# Tuning a minibinder against a bacterial nucleotidyl transferase domain

The starting design is an 86-residue minibinder that rests its second and third helices on the target, a bacterial polymerase nucleotidyl transferase domain-containing protein.

Target sequence: MKRPDIVRRIAEVIHHIAPDAKTILYGSEARGDARHDSDIDLLILLDDSEELTPDRELELRRPLSELEAQTGVAINALVLLRHAWEQLVSPFTINVSREGIVL

Starting design: SLRERVEAALQEARDHARARGVLTEEDTGRDGVEEDYAFIRRMKARRERLNREAVRQGRIDLAVRLHFLWVLLRAYLRWTRRQAAQ

Binder helix 2 lies against target L52, P54 and E57. Helix 3 runs from a hydrophobic patch on the target (L80, L88 and F92), across the strand carrying N76, to an acidic loop containing D37 and D39.

Nothing here is measured in a lab: structures and outcomes are both computer predictions. Each step compares one replacement in the binder with the baseline, the best design so far, and only improvements are carried forward.

## Helix 2 and the middle of helix 3

Step 1. Is V55A bad news for binding?

Prediction: Yes, it is. Binder V55 rests against target L52, and with alanine the complex has no reliable pose. The shorter side chain probably gives up useful hydrophobic contact.

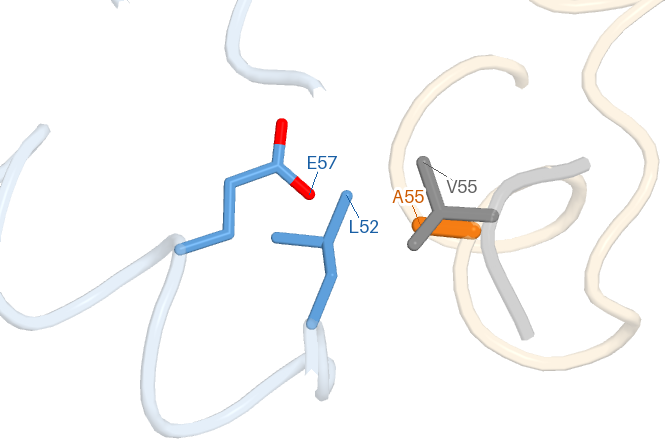
V55A overlaid near target L52 and E57, with the old side chain in gray, the new one in orange and target residues in blue. Dashes in these pictures mark polar contacts in a single prediction; only those that persist from model to model count as bonds in the text.

Step 2. What does H67Q do to complex formation?

Prediction: Complex formation is disfavoured. Binder H67 hydrogen bonds to target Y26 and lies along target N76, A77 and L78. The variant's placement is uncertain. Glutamine can also form hydrogen bonds, so the flat ring may be what is missed.

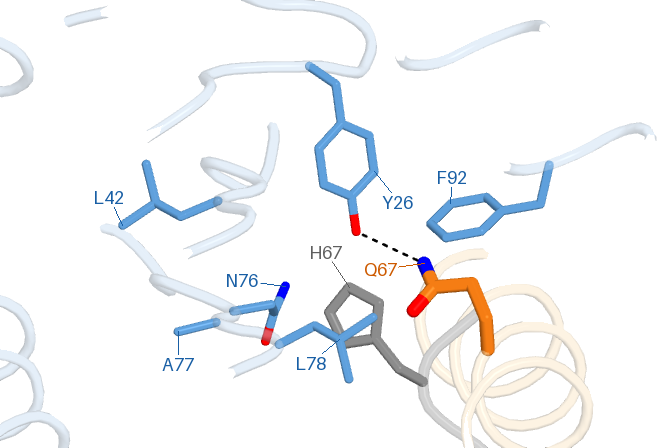
H67Q among target Y26, N76, A77 and L78.

Step 3. Is the F68V variant a poorer binder than the baseline?

Prediction: Yes, a poorer binder. Binder F68 meets target F92, pairing aromatic side chains. Valine is smaller and less suited to a helix, but without a dependable pose the cause stays open.

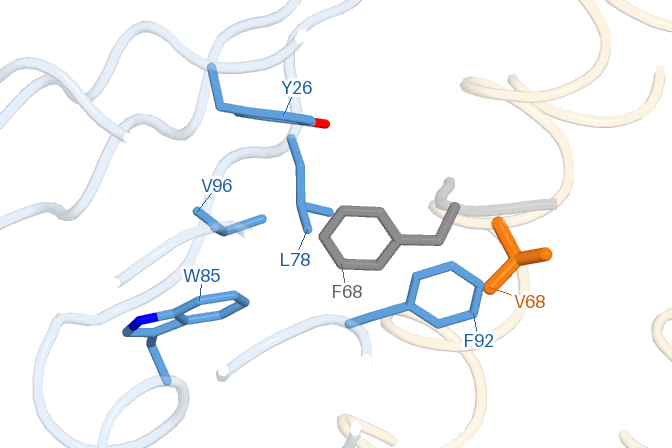
F68V overlaid near target Y26, W85 and F92.

Step 4. Does V64K strengthen or weaken binding?

Prediction: It weakens it. Binder V64 nestles against target L80 and L88. The variant finds no clear placement, plausibly because burying lysine's charge among leucines is costly.

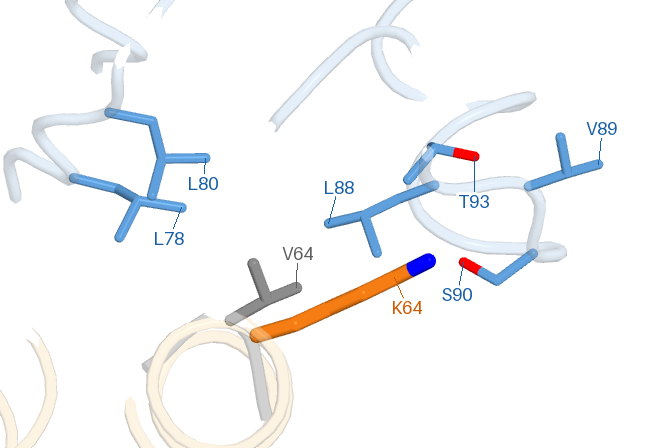
V64K overlaid near target L78, L80 and L88.

## Along helix 3 to the acidic loop

Step 5. Does R78Y spell trouble for binding?

Prediction: Yes, it does. Binder R78 forms salt bridges with target D37 and D39, hydrogen bonds to the D37 backbone and touches neighbouring S38. Tyrosine leaves the pose unresolved, and the lost positive charge is a likely contributor.

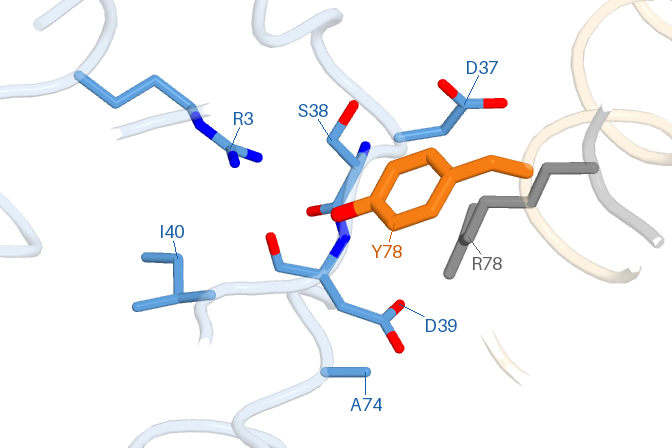
R78Y overlaid near target D37, S38 and D39.

Step 6. How does L72I affect complex formation?

Prediction: It is disfavoured. Binder L72 has no consistent contact with the target, and the variant cannot be placed reliably. The contacts do not explain this result.

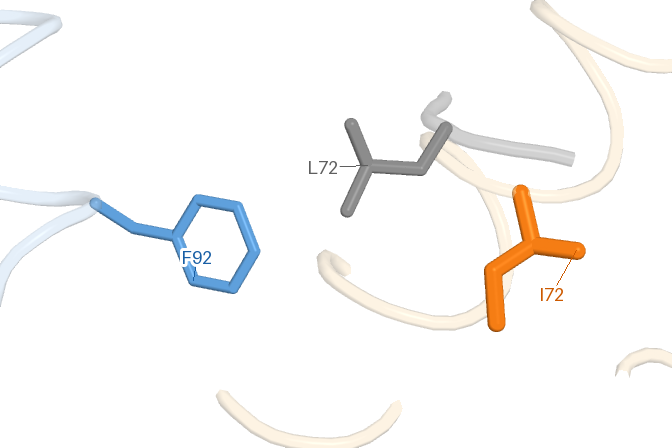
L72I overlaid near target F92.

Step 7. Does R82G make a poorer binder than the baseline?

Prediction: Yes, a poorer one. Binder R82 touches target R35 despite their like charges. Glycine would remove that repulsion, yet its pose is uncertain. The long side chain's packing may outweigh the charge penalty in this design.

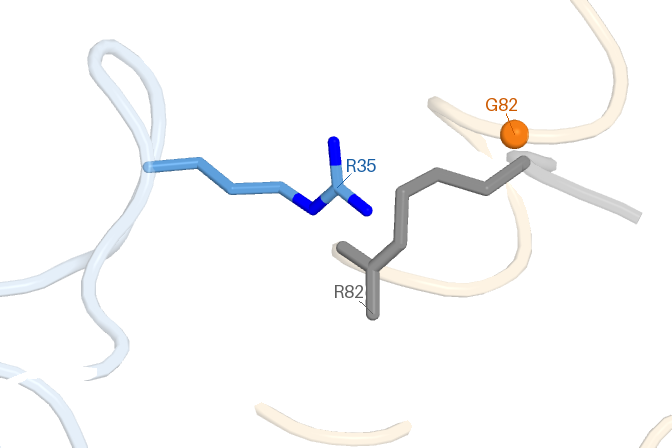
R82G overlaid near target R35.

Step 8. Is binding stronger or weaker with R82K?

Prediction: Weaker. Lysine keeps the positive charge that faces target R35 and may not reproduce arginine's packing there, though no trustworthy pose is available to check.

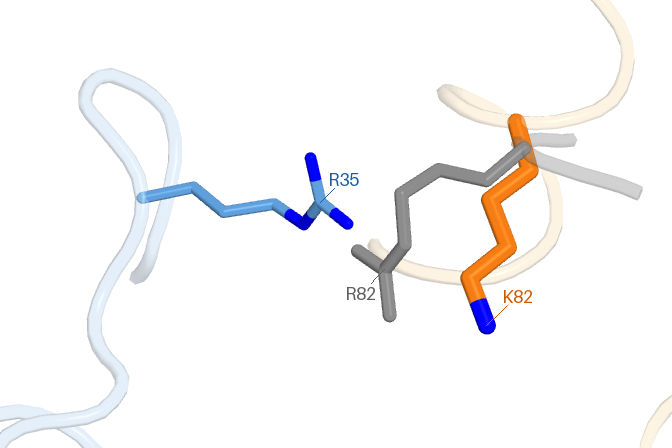
R82K overlaid near target R35.

## The hydrophobic contacts of both helices

Step 9. Is F68E bad news for binding?

Prediction: No, neither good nor bad. Glutamate removes the ring that meets target F92, and the variant has no settled pose. The contacts do not explain why it ranks level with the baseline when valine falls below it.

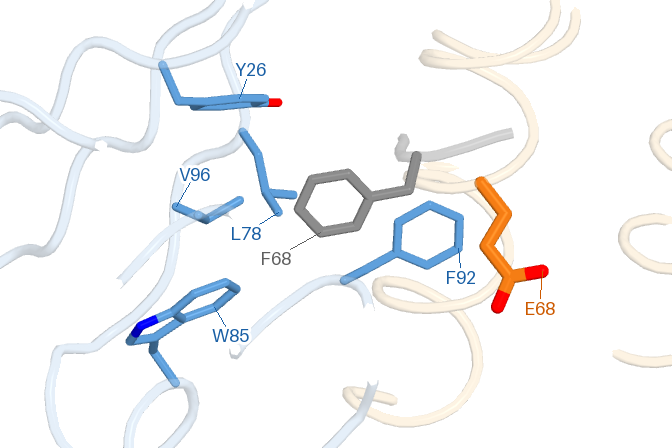
F68E overlaid near target Y26, W85 and F92.

Step 10. What does V55W mean for complex formation?

Prediction: It is disfavoured. Tryptophan may be too bulky for valine's place against target L52, and the pose becomes unreliable. Since alanine also loses, the position seems to prefer a medium-sized side chain.

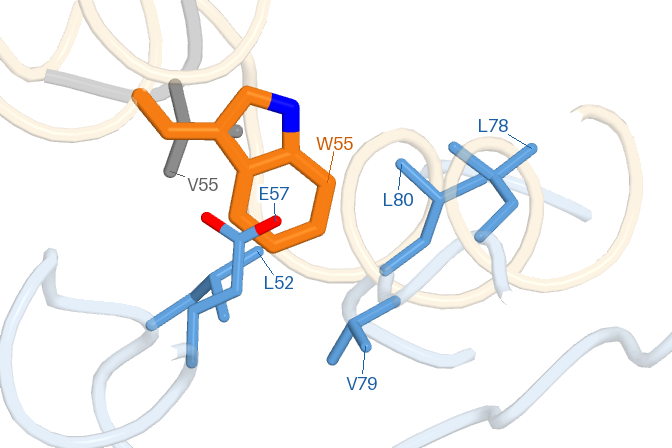
V55W overlaid near target L52, E57 and L80.

## Around the acidic loop

Step 11. Is the R74N variant a poorer binder than the baseline?

Prediction: No, it is a far better binder, and becomes the baseline. Binder R74 forms a salt bridge with target D39, whereas N74 rests on target A74 and hydrogen bonds to target N76.

Contacts shift elsewhere too. Binder R52, I60 and V64 gain packing against target P54, L88 and F92, respectively. Binder K44 loses its salt bridge to target E68, while binder W70 and R78 lose their hydrogen bonds to target N76 and the D37 backbone. A short, neutral amide may let helix 3 settle better along the strand, outweighing those losses.

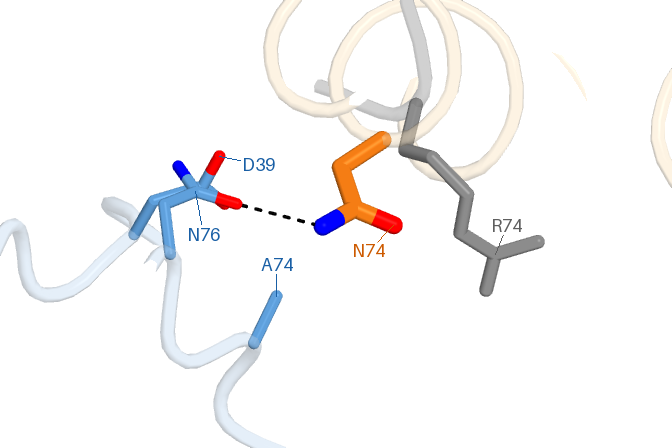
R74N overlaid near target D39, A74 and N76.

Step 12. With N74 in place, does R82K strengthen or weaken binding?

Prediction: Neither; binding stays about the same. Binder R82 is now merely close to target R35, and lysine makes no lasting contact. Having no packing left to lose may explain the difference from step 8.

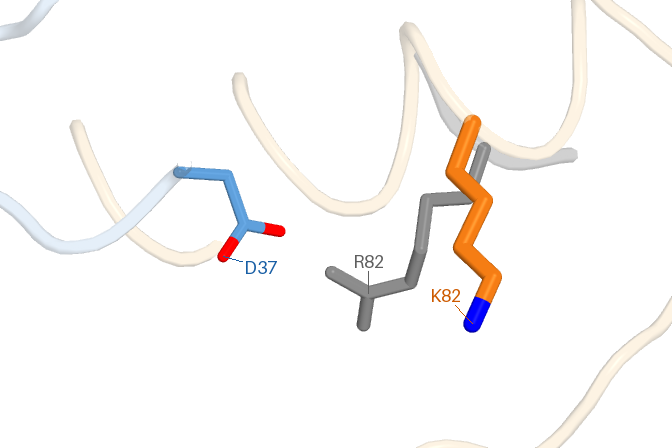
R82K shown with target D37.

## A binder loop away from the interface

Step 13. Does E25G hurt binding?

Prediction: No, it neither hurts nor helps. Neither glutamate nor glycine keeps contact with the target from this loop, which fits the neutral result.

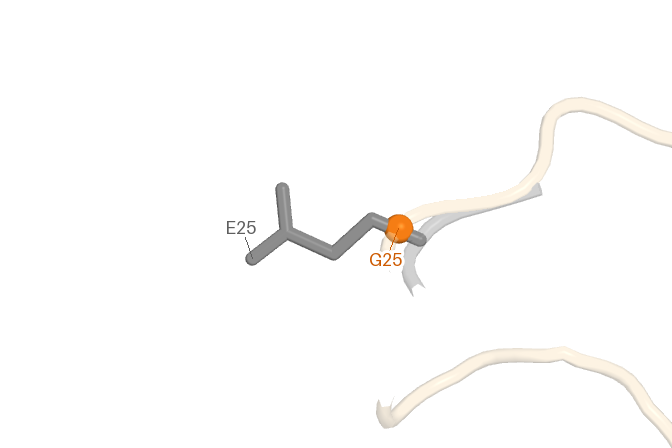
E25G, with no target residue close enough to draw.

## The target-facing side of helix 3

Step 14. How does V71Y affect complex formation?

Prediction: It is strongly disfavoured. Binder V71 sits against target N76, the hydrogen-bond partner of binder N74. Tyrosine yields no dependable pose, probably because its large ring crowds this close approach of helix and strand.

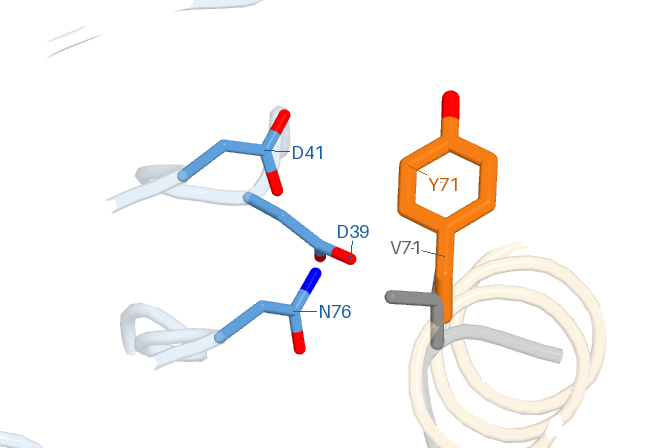
V71Y beside target D39, D41 and N76.

Step 15. Does R78K make a poorer binder than the baseline?

Prediction: Yes, a far poorer one. Although near the like charge of target R35, binder R78 touches target D37 and forms a salt bridge with D39. Lysine only hydrogen bonds to the D37 backbone, and binder V55 loses touch with target P54. Charge alone seems insufficient; arginine's reach and broad guanidinium group may both matter.

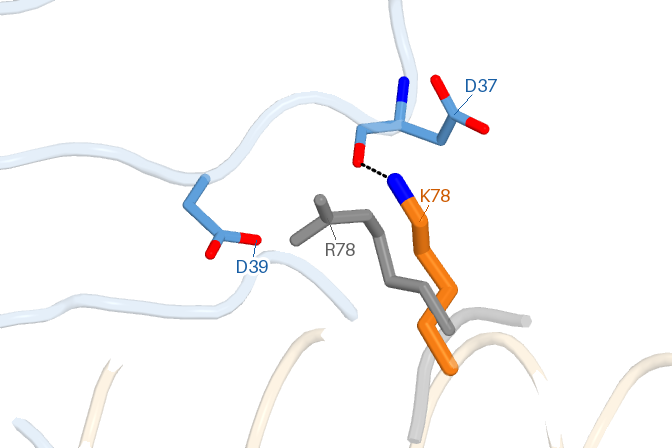
R78K beside target D37 and D39.

Step 16. Does I60A strengthen or weaken binding?

Prediction: It strengthens it, and I60A joins R74N in the baseline. Binder I60 presses on target L80, A84 and L88, which alanine only grazes. Binder W70 also leaves target N76, and binder R82 no longer sits near the like charge of target R35. Less bulk here may let the rest of the helix lie more comfortably.

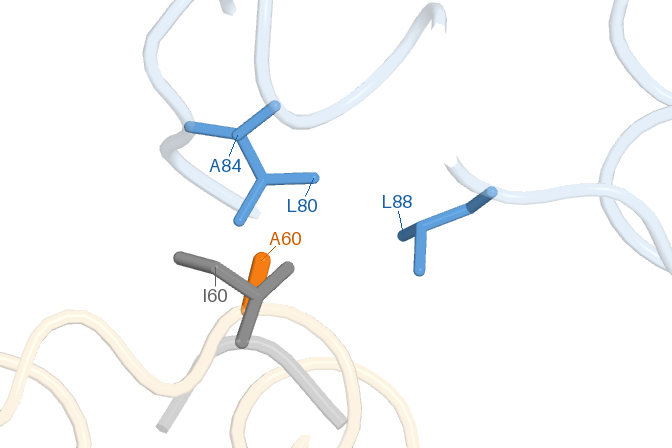
I60A facing target L80, A84 and L88.

Step 17. Is R78Y bad news for binding on this baseline?

Prediction: Yes, very bad news. Binder R78 holds a salt bridge to target D39 that neutral tyrosine cannot make, and the variant's placement is uncertain. Together with lysine's result, this points to the bridge as important.

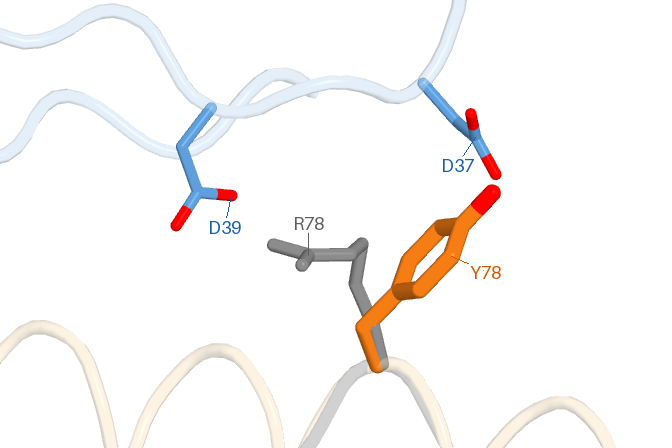
R78Y overlaid near target D37 and D39.

Step 18. What does N74Y do to complex formation?

Prediction: It is strongly disfavoured. Binder N74 fits against target A74 and hydrogen bonds to target N76, while tyrosine gives no clear pose. Arginine and tyrosine both trail far behind asparagine, suggesting a site suited to a compact polar group.

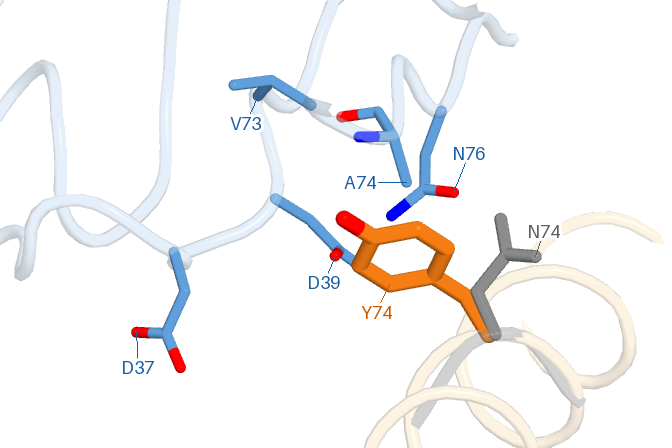
N74Y overlaid near target D39, A74 and N76.

Step 19. Is the A60L variant a poorer binder than the baseline?

Prediction: Yes, a far poorer one. Leucine restores packing against target L80 and A84, and binder W70 and R78 regain contact with target N76 and D37. However, binder V64 loses target F92. Extra bulk may shift the helix, trading a valuable contact for less useful ones.

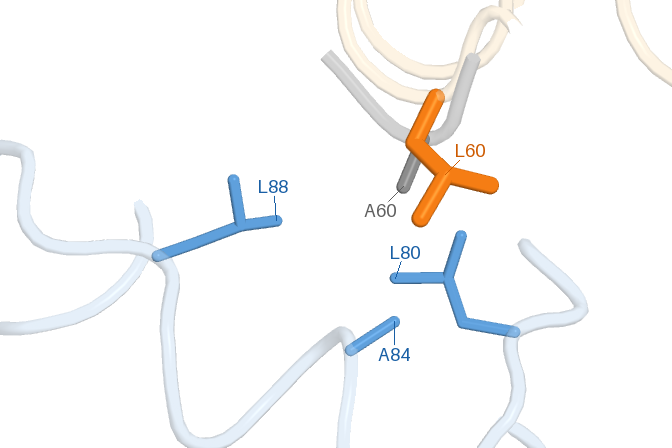
A60L facing target L80, A84 and L88.

## The whole interface

The best design is I60A/R74N, which has a confidently modelled interface and is predicted to bind far better than the start.

Final design: SLRERVEAALQEARDHARARGVLTEEDTGRDGVEEDYAFIRRMKARRERLNREAVRQGRADLAVRLHFLWVLLNAYLRWTRRQAAQ

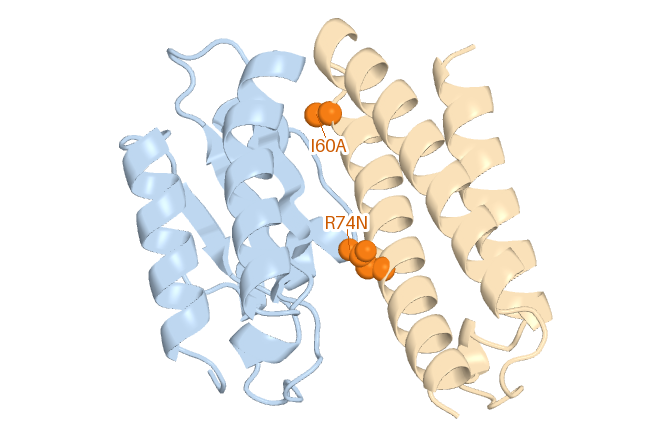
The final complex, with the target in pale blue, the binder in pale orange and the I60A/R74N side chains as orange spheres.

The predictions favour a helix 3 that fits closely along the target's N76 strand. That means binder H67 hydrogen bonding to target Y26, a compact V71, and the short amide of N74 hydrogen bonding to target N76. At the acidic loop, they favour arginine at binder position 78, paired with target D39.

At the hydrophobic patch, they favour a small alanine at binder position 60 and a nonpolar V64 against target F92. Binder F68 also meets F92, though the evidence that it must be aromatic is mixed. On helix 2, medium-sized V55 suits target L52, T53 and P54. Binder N51, R52 and R56 make nearby contacts but are untested.

The replacements to avoid are bulky rings at binder positions 55, 71 and 74, alanine at 55, larger aliphatic side chains at 60, lysine at 64, glutamine at 67, valine at 68, isoleucine at 72, and lysine or tyrosine at 78.